Biochemist: Our target is a peptidase A2 domain-containing protein from Bacillota, possibly just one domain of it, and the binder is a nanobody.

The target sequence is: MNLKLKYGLPFTTVVLTHKGKSLSFDNFLIDTGSASTIIAAEIAVELGLGPEPLDVIRKIRGVGGTEYVYEKHISKIQLGTKKLTQFKIQIGDMDYGFEIDGILGMDYLMKSKVVIDLENMILV

The starting nanobody is: QLQLVESGGGLVQAGGSLRLSCTASGSTYNMGWFRQGPGKEREFVAYINLIFSIIYYADSVKGRFTISRDNAKNTLYLQMNSLKSEDTAVYYCAAQDALVEGKHVWGKGTRVTVSS

Predicted structure:
């Protein structure tokens, strides 16, 4: 799986599936500094993952201060051949100063057992 | 610990109205109403997401029930109009505590009986 450097940061393609609908997104940031995987609100709504009653809201801290996310379980999140099902994601606005579809955080990276090879700019 | 106290339940004739209240002991991220009728599972009624400013209603109550909140009193309201016998249930308030973990807290419930 190839990494693409954008704005000095590693990006990759992720396939998201929820209740039978699958879409591919090219602007997922690999972020070992994030404990959680976070998806931009606009792409979550496209997949039918908008906020609903009893969704858990969490306060998270980012560089720009305190932000709020809501939590959902997505049917499948896939990075190349590495798939996780019924995976808990966080959904919110992303204020990075550039367009971003989401962040692959440590929760995904560790559970999927991904190796990040920055010398060759690949994921294994 | 967040505590929720419901009030306003009672006996009402079909076509009548009631207003339920739920007072929270602290700040919440969201608040809402659920109900459980005799021999039925608990079901969603109405909900406010206070962070994203979104209001939800179950299809069975749309146009008849209105959810609202008095922020100064930490109190959630459910205005129930055009009541039907199917609305007979124990009504539960639920909320997510703004200061403690991402868990929802439930009140003890208030009983609404709609007679024909």
């Amino acid at each position: 799986m190839n990494l693409k450097l954008k704005y000095g940061l590693p990006f990759t393609t992720v396939v998201l599936t929820h209740k039978g609908k699958s879409l591919s997104f090219d602007n997922f940031l690999i972020d070992t500094g994030s404990a959680s995987t976070i998806i931009a609100a606009e792409i979550a709504v496209e997949l039918g993952l908008g906020p609903e009653p009893l969704d858990v809201i969490r306060k998270i801290r980012g560089v720009g201060g305190t932000e709020y996310v809501y939590e959902k379980h997505i049917s499948k999140i896939q990075l190349g051949t590495k798939k996780l099902t019924q995976f808990k994601i966080q959904i919110g606005d992303m204020d990075y100063g550039f367009e971003i579809d989401g962040i692959l955080g440590m929760d995904y990276l560790m559970k999927s057992k991904v190796v990040i090879d920055l010398e060759n700019m690949i994921l294994v | 610990q967040l505590q929720l106290v419901e009030s306003g339940g009672g006996l009402v004739q079909a076509g009548g109205s009631l207003r339920l209240s739920c007072t929270a002991s602290g700040s919440t991220y969201n608040m809402g109403w659920f109900r459980q009728g005799p021999g039925k599972e608990r079901e969603f009624v109405a909900y406010i997401n206070l962070i994203f400013s979104i209001i939800y209603y179950a299809d069975s109550v749309k146009g008849r029930f209105t959810i609202s909140r008095d922020n100064a009193k930490n109190t959630l309201y459910l205005q129930m109009n055009s009541l039907k016998s199917e609305d007979t249930a124990v009504y539960y308030c639920a909320a997510q505590d703004a200061l403690v973990e991402g868990k929802h807290v439930w009140g003890k419930g208030t009983r609404v009986t709609v007679s024909s």

Where on the target is the site?

Structural biologist: It covers the target's loop from Pro51 to Val56 and its strand residues Ile57 to Lys59, Tyr68 to Glu71, and Lys88. Numbering runs sequentially along each chain, with no antibody scheme. All the structures and binding effects we discuss are computed, and none is measured.

Biochemist: What does His104→Leu do to the starting nanobody?

Structural biologist: It is predicted to be very harmful. The histidine rests against target Leu54, and with leucine the nanobody cannot be placed reliably. That leaves no new contacts to examine, but it suggests that hydrophobicity alone cannot replace the flat, polar ring.

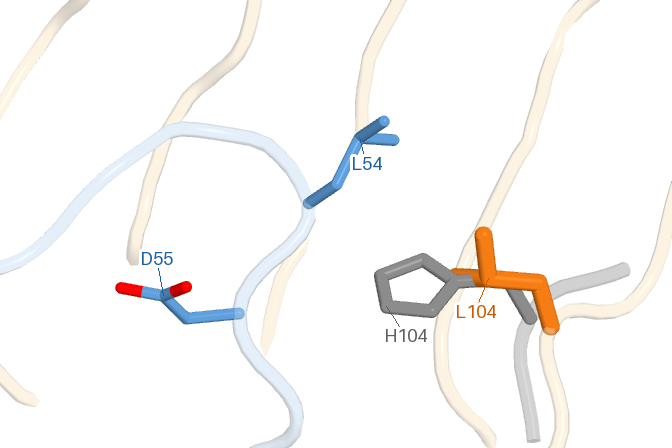
His104→Leu near target Leu54 and Asp55, with the old side chain in gray, the new one in orange and target residues in blue. Here and below, any dashes link polar atoms that lie close in one sampled model; the description keeps to bonds found in a majority of the models.

Biochemist: How about Tyr29→Met?

Structural biologist: Predicted binding is essentially unchanged. Methionine lies against target Ile57 and Tyr68, just as tyrosine does, so a long, flexible, nonpolar chain can apparently stand in for the ring. The starting sequence remains the working design.

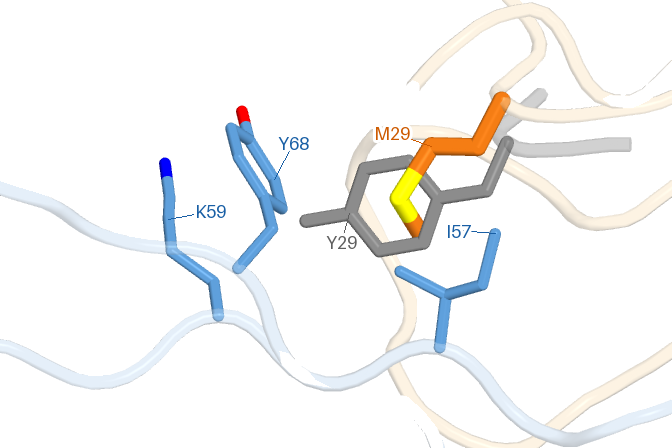
Tyr29→Met beside target Ile57, Lys59 and Tyr68.

Biochemist: What happens with Glu101→Tyr?

Structural biologist: Predicted binding is improved. Glutamate has no lasting contact with the target, whereas tyrosine touches target Val56, Arg58 and Glu71 and hydrogen-bonds to Glu71. Binder His104 also gains a hydrogen bond to the backbone of target Leu54. A ring tipped with a hydroxyl probably suits this mix of nonpolar and charged residues. The mutation enters the working design.

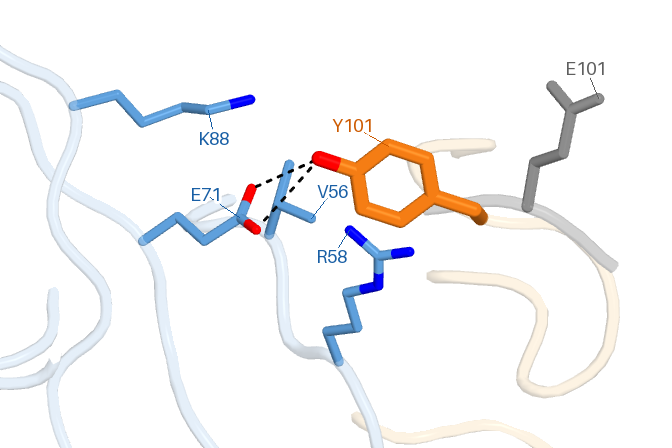
Glu101→Tyr with target Val56, Arg58, Glu71 and Lys88.

Biochemist: And the nanobody's Ile51→Leu?

Structural biologist: The calculation strongly disfavors it. Isoleucine sits against target Ile57 and Tyr68, while the leucine variant yields no trustworthy arrangement of the complex. The side chains are the same size but branch at different points, so I infer that shape matters here. Isoleucine stays.

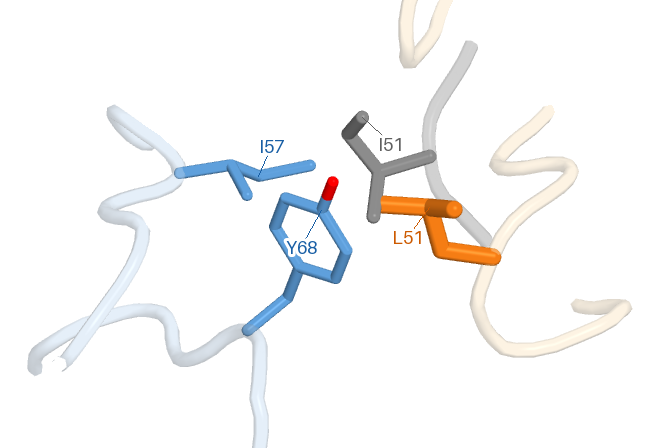
Ile51→Leu next to target Ile57 and Tyr68.

Biochemist: What about Leu99→Asp?

Structural biologist: That mutation is predicted to be helpful, and it is carried forward. Neither residue keeps in contact with the target, so there is no direct explanation. Elsewhere, binder Phe52 picks up a contact with target Ile57, but I cannot tell whether that contributes.

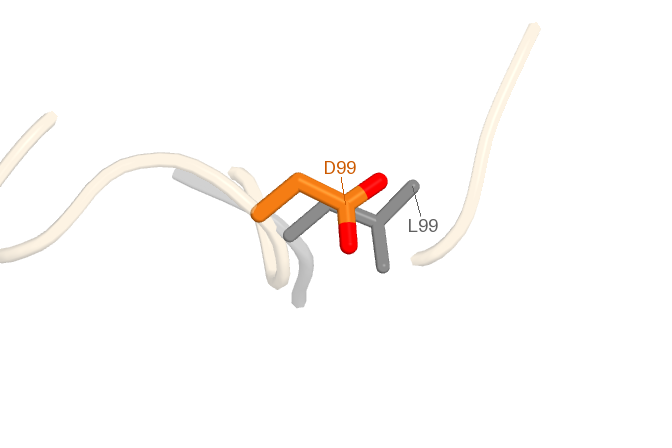
Leu99→Asp, with no target residue close enough to draw.

Biochemist: How does Tyr29→Asp fare?

Structural biologist: Predicted binding is greatly reduced. Tyrosine covers target Ile57 and Tyr68, and with aspartate no dependable binding geometry emerges. A short, charged side chain is probably a poor partner for that largely nonpolar surface, so tyrosine is kept.

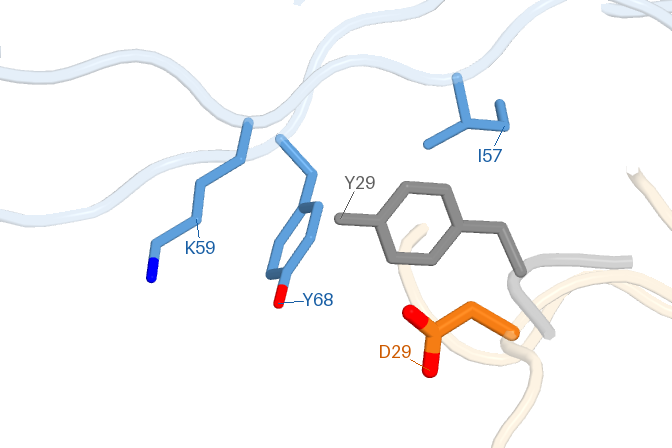
Tyr29→Asp alongside target Ile57, Lys59 and Tyr68.

Biochemist: What is the effect of Tyr101→Trp?

Structural biologist: It is disfavored by the calculation. In the working design, tyrosine contacts target Val56, Arg58 and Glu71, and now hydrogen-bonds to both Glu71 and Lys88. Tryptophan retains only the packing against Arg58. Its larger ring system lacks the hydroxyl and seems to offer no polar interaction in exchange. Tyrosine remains.

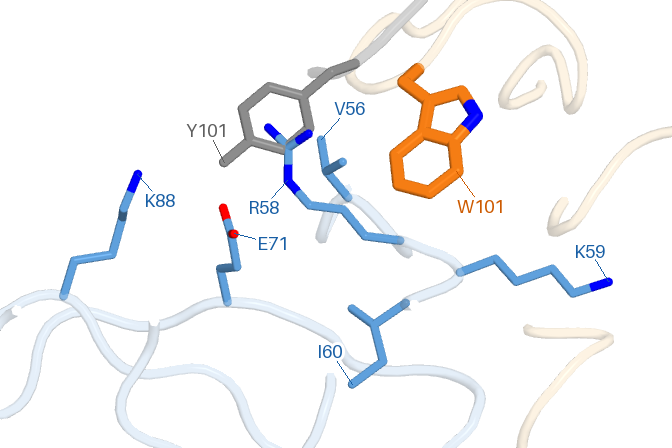
Tyr101→Trp among target Val56, Arg58, Lys59, Ile60, Glu71 and Lys88.

Biochemist: And His104→Asn?

Structural biologist: This variant is predicted to be very harmful. Asparagine preserves the hydrogen bond to the backbone of target Leu54 but loses histidine's packing against that residue. Binder Phe52 also parts from target Ile57. Since leucine does badly here too, the position seems to need the fit of the ring, and a hydrogen bond alone falls short. Histidine stays.

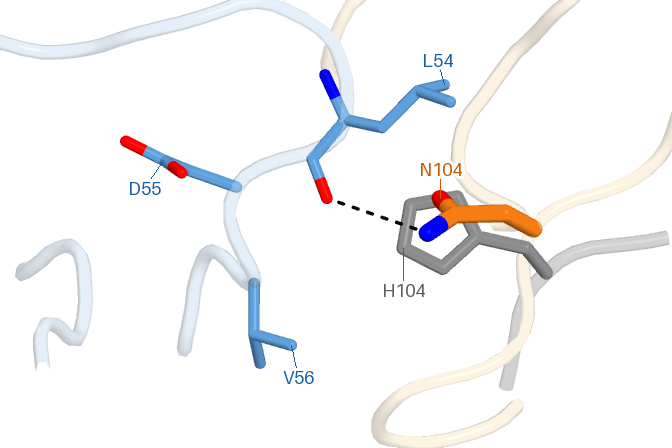
His104→Asn near target Leu54, Asp55 and Val56.

Biochemist: What comes of the nanobody's Phe52→Ile?

Structural biologist: Predicted binding is sharply reduced. Phenylalanine spreads across target Ile57, Tyr68, Val69 and Tyr70, while isoleucine holds on to none of them. Nearby, binder Ile54 loses target Pro51, and binder Tyr56 loses target Glu52. The broad ring probably reaches the target strand and helps seat its neighbors, so the working design keeps it.

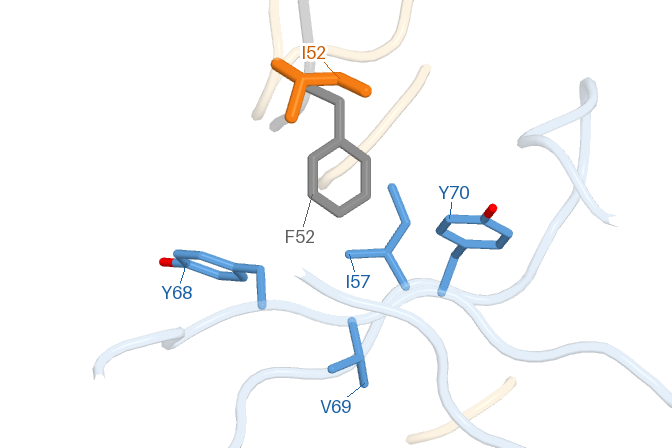
Phe52→Ile with target Ile57, Tyr68, Val69 and Tyr70.

Biochemist: How about Tyr29→Leu?

Structural biologist: The calculation strongly disfavors it, and tyrosine stays. Leucine touches target Ile57 but misses Tyr68. Although binder Asn30 gains contact with target Ile57, binder Tyr47 loses target Leu54, and binder Tyr56 loses target Glu52 and Pro53. Given that methionine is tolerated, the likely requirement is a largely nonpolar side chain long enough to reach target Tyr68.

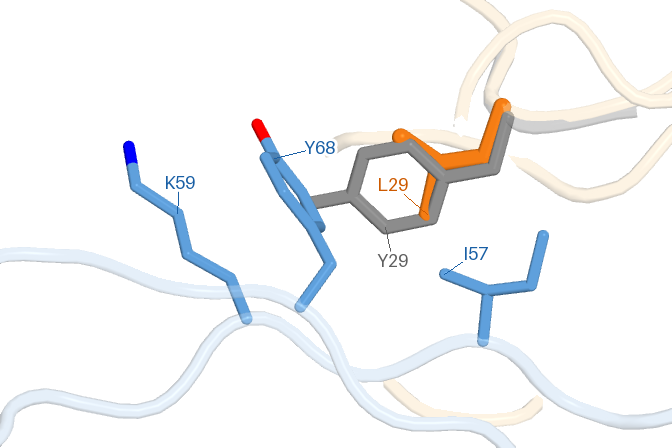
Tyr29→Leu beside target Ile57, Lys59 and Tyr68.

Biochemist: What does Asn30→Ser do?

Structural biologist: It is favored by the calculation and joins the working design. Asparagine hydrogen-bonds to the backbone of target Asp55, whereas serine only grazes target Ile57, and binder Phe52 loses its own contact with Ile57. These changes do not explain the gain. A smaller side chain may be easier to accommodate, but that is conjecture.

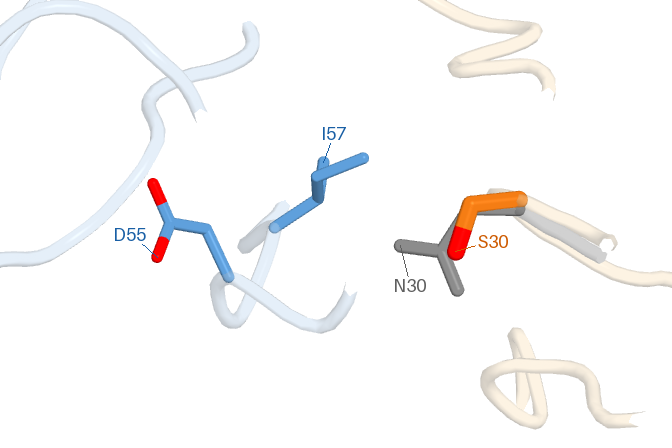
Asn30→Ser next to target Asp55 and Ile57.

Biochemist: And Gln96→Glu?

Structural biologist: The mutation is predicted to be harmless. Both residues nestle against target Val56 and Ile57 and hydrogen-bond to the Ile57 backbone. They have nearly the same shape and both carry an oxygen that can accept a hydrogen bond, which may explain the tie. Glutamine is retained.

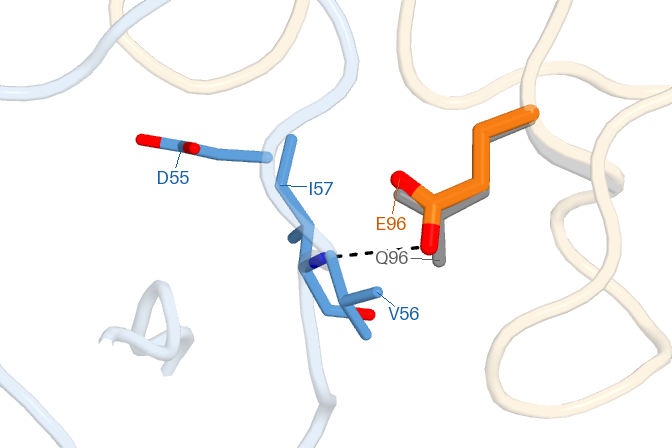
Gln96→Glu with target Asp55, Val56 and Ile57.

Biochemist: What happens with Lys103→Tyr?

Structural biologist: Predicted binding is about the same. Neither side chain engages the target consistently, which is probably why swapping a charge for a ring matters so little. The working design keeps lysine.

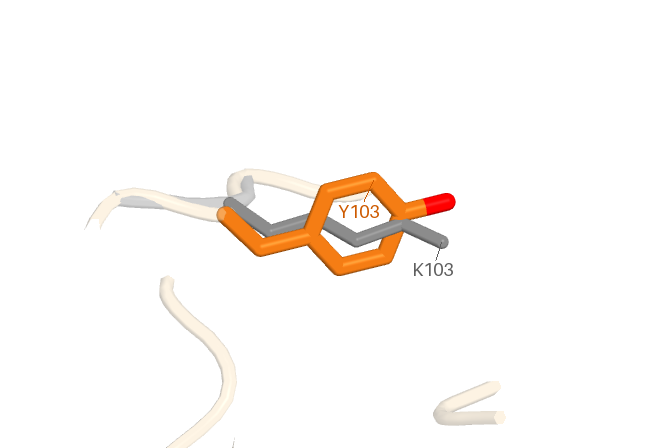
Lys103→Tyr, with no target residue near enough to show.

Biochemist: How does Tyr101→Asp compare?

Structural biologist: It leaves predicted binding roughly unchanged. Tyrosine's packing and its hydrogen bonds to target Glu71 and Lys88 give way to a salt bridge with target Arg58, and binder His104 gains contact with target Val56. The new interactions plausibly offset the lost ones. Charge alone seems insufficient, since the original glutamate forms no persistent bridge. Tyrosine stays.

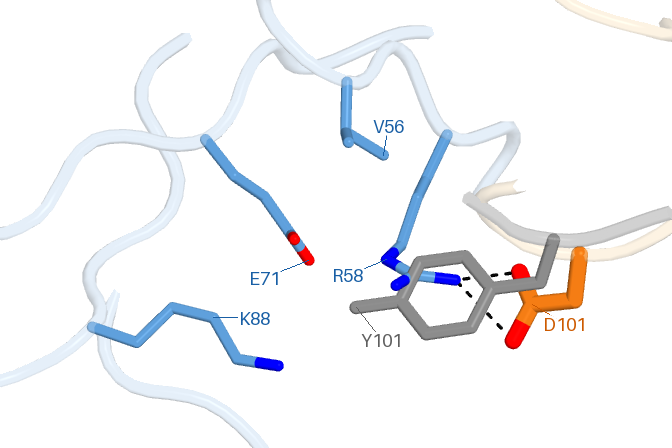
Tyr101→Asp among target Val56, Arg58, Glu71 and Lys88.

Biochemist: What about the nanobody's Ile55→Thr?

Structural biologist: It is predicted to be harmless, though it brings no clear gain and is not adopted. Its neighbors in the binder, Ile54 and Tyr56, both touch the target, but neither isoleucine nor threonine does so steadily here. The side chain presumably points away from the site.

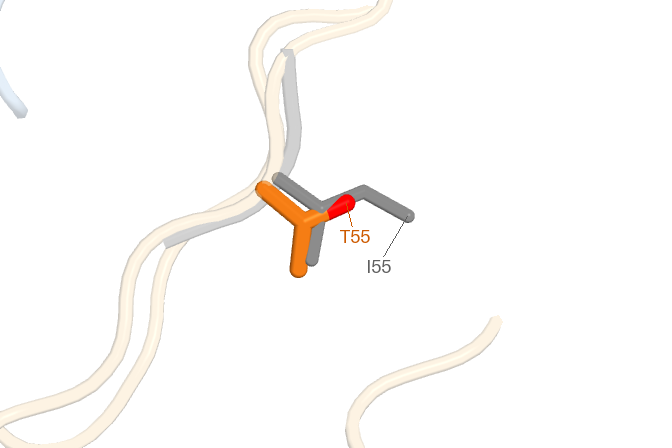
Ile55→Thr, with no target residue within drawing range.

Biochemist: And Gln96→Met?

Structural biologist: Predicted binding is greatly reduced, so glutamine remains. Methionine still lies against target Val56 and Ile57, but the hydrogen bond to the Ile57 backbone disappears. Glutamate keeps that bond and is tolerated, which suggests that this stretch of backbone needs a polar partner.

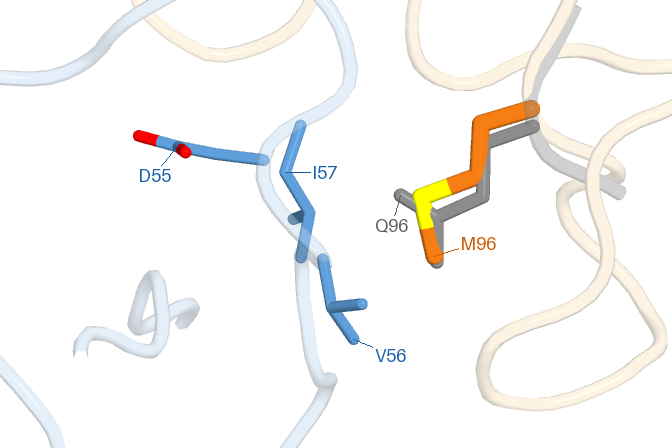
Gln96→Met near target Asp55, Val56 and Ile57.

Biochemist: Which design is the best overall?

Structural biologist: The one combining Asn30→Ser, Leu99→Asp and Glu101→Tyr. Its predicted binding is much improved over the start, with moderate confidence in the modelled interface.

Its sequence is: QLQLVESGGGLVQAGGSLRLSCTASGSTYSMGWFRQGPGKEREFVAYINLIFSIIYYADSVKGRFTISRDNAKNTLYLQMNSLKSEDTAVYYCAAQDADVYGKHVWGKGTRVTVSS

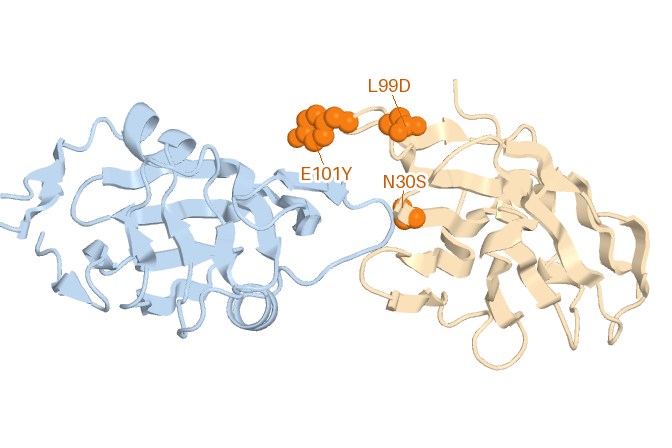
The whole final complex, with the target in pale blue, the binder in pale orange and side chains that differ from the start as orange spheres.

Biochemist: So what does this target want from a binder?

Structural biologist: The predictions favor well-fitted nonpolar packing on the target strands around Ile57 and Tyr68 to Tyr70. In the binder, that means tyrosine or methionine at 29, isoleucine at 51 and phenylalanine at 52. Binder Phe34, Phe44, Tyr47, Ile54 and Tyr56 cover the target loop from Pro51 to Leu54, although no variant tests them.

They also favor well-placed polar groups: glutamine or glutamate at binder 96 for the backbone of target Ile57, and histidine at binder 104 to both touch and hydrogen-bond target Leu54. Binder 101 does about equally well with tyrosine reaching target Glu71 and Lys88 or aspartate pairing with target Arg58. Binder Ser30 and Asp99 are favored for unclear reasons, while positions 55 and 103 tolerate the substitutions tried.

The binder choices to avoid, by these predictions, are leucine or aspartate at 29, leucine at 51, isoleucine at 52, methionine at 96, leucine or asparagine at 104 and, less severely, tryptophan at 101. Similar chemistry is often not enough at this site, where reach, branching and backbone hydrogen bonds all appear to matter.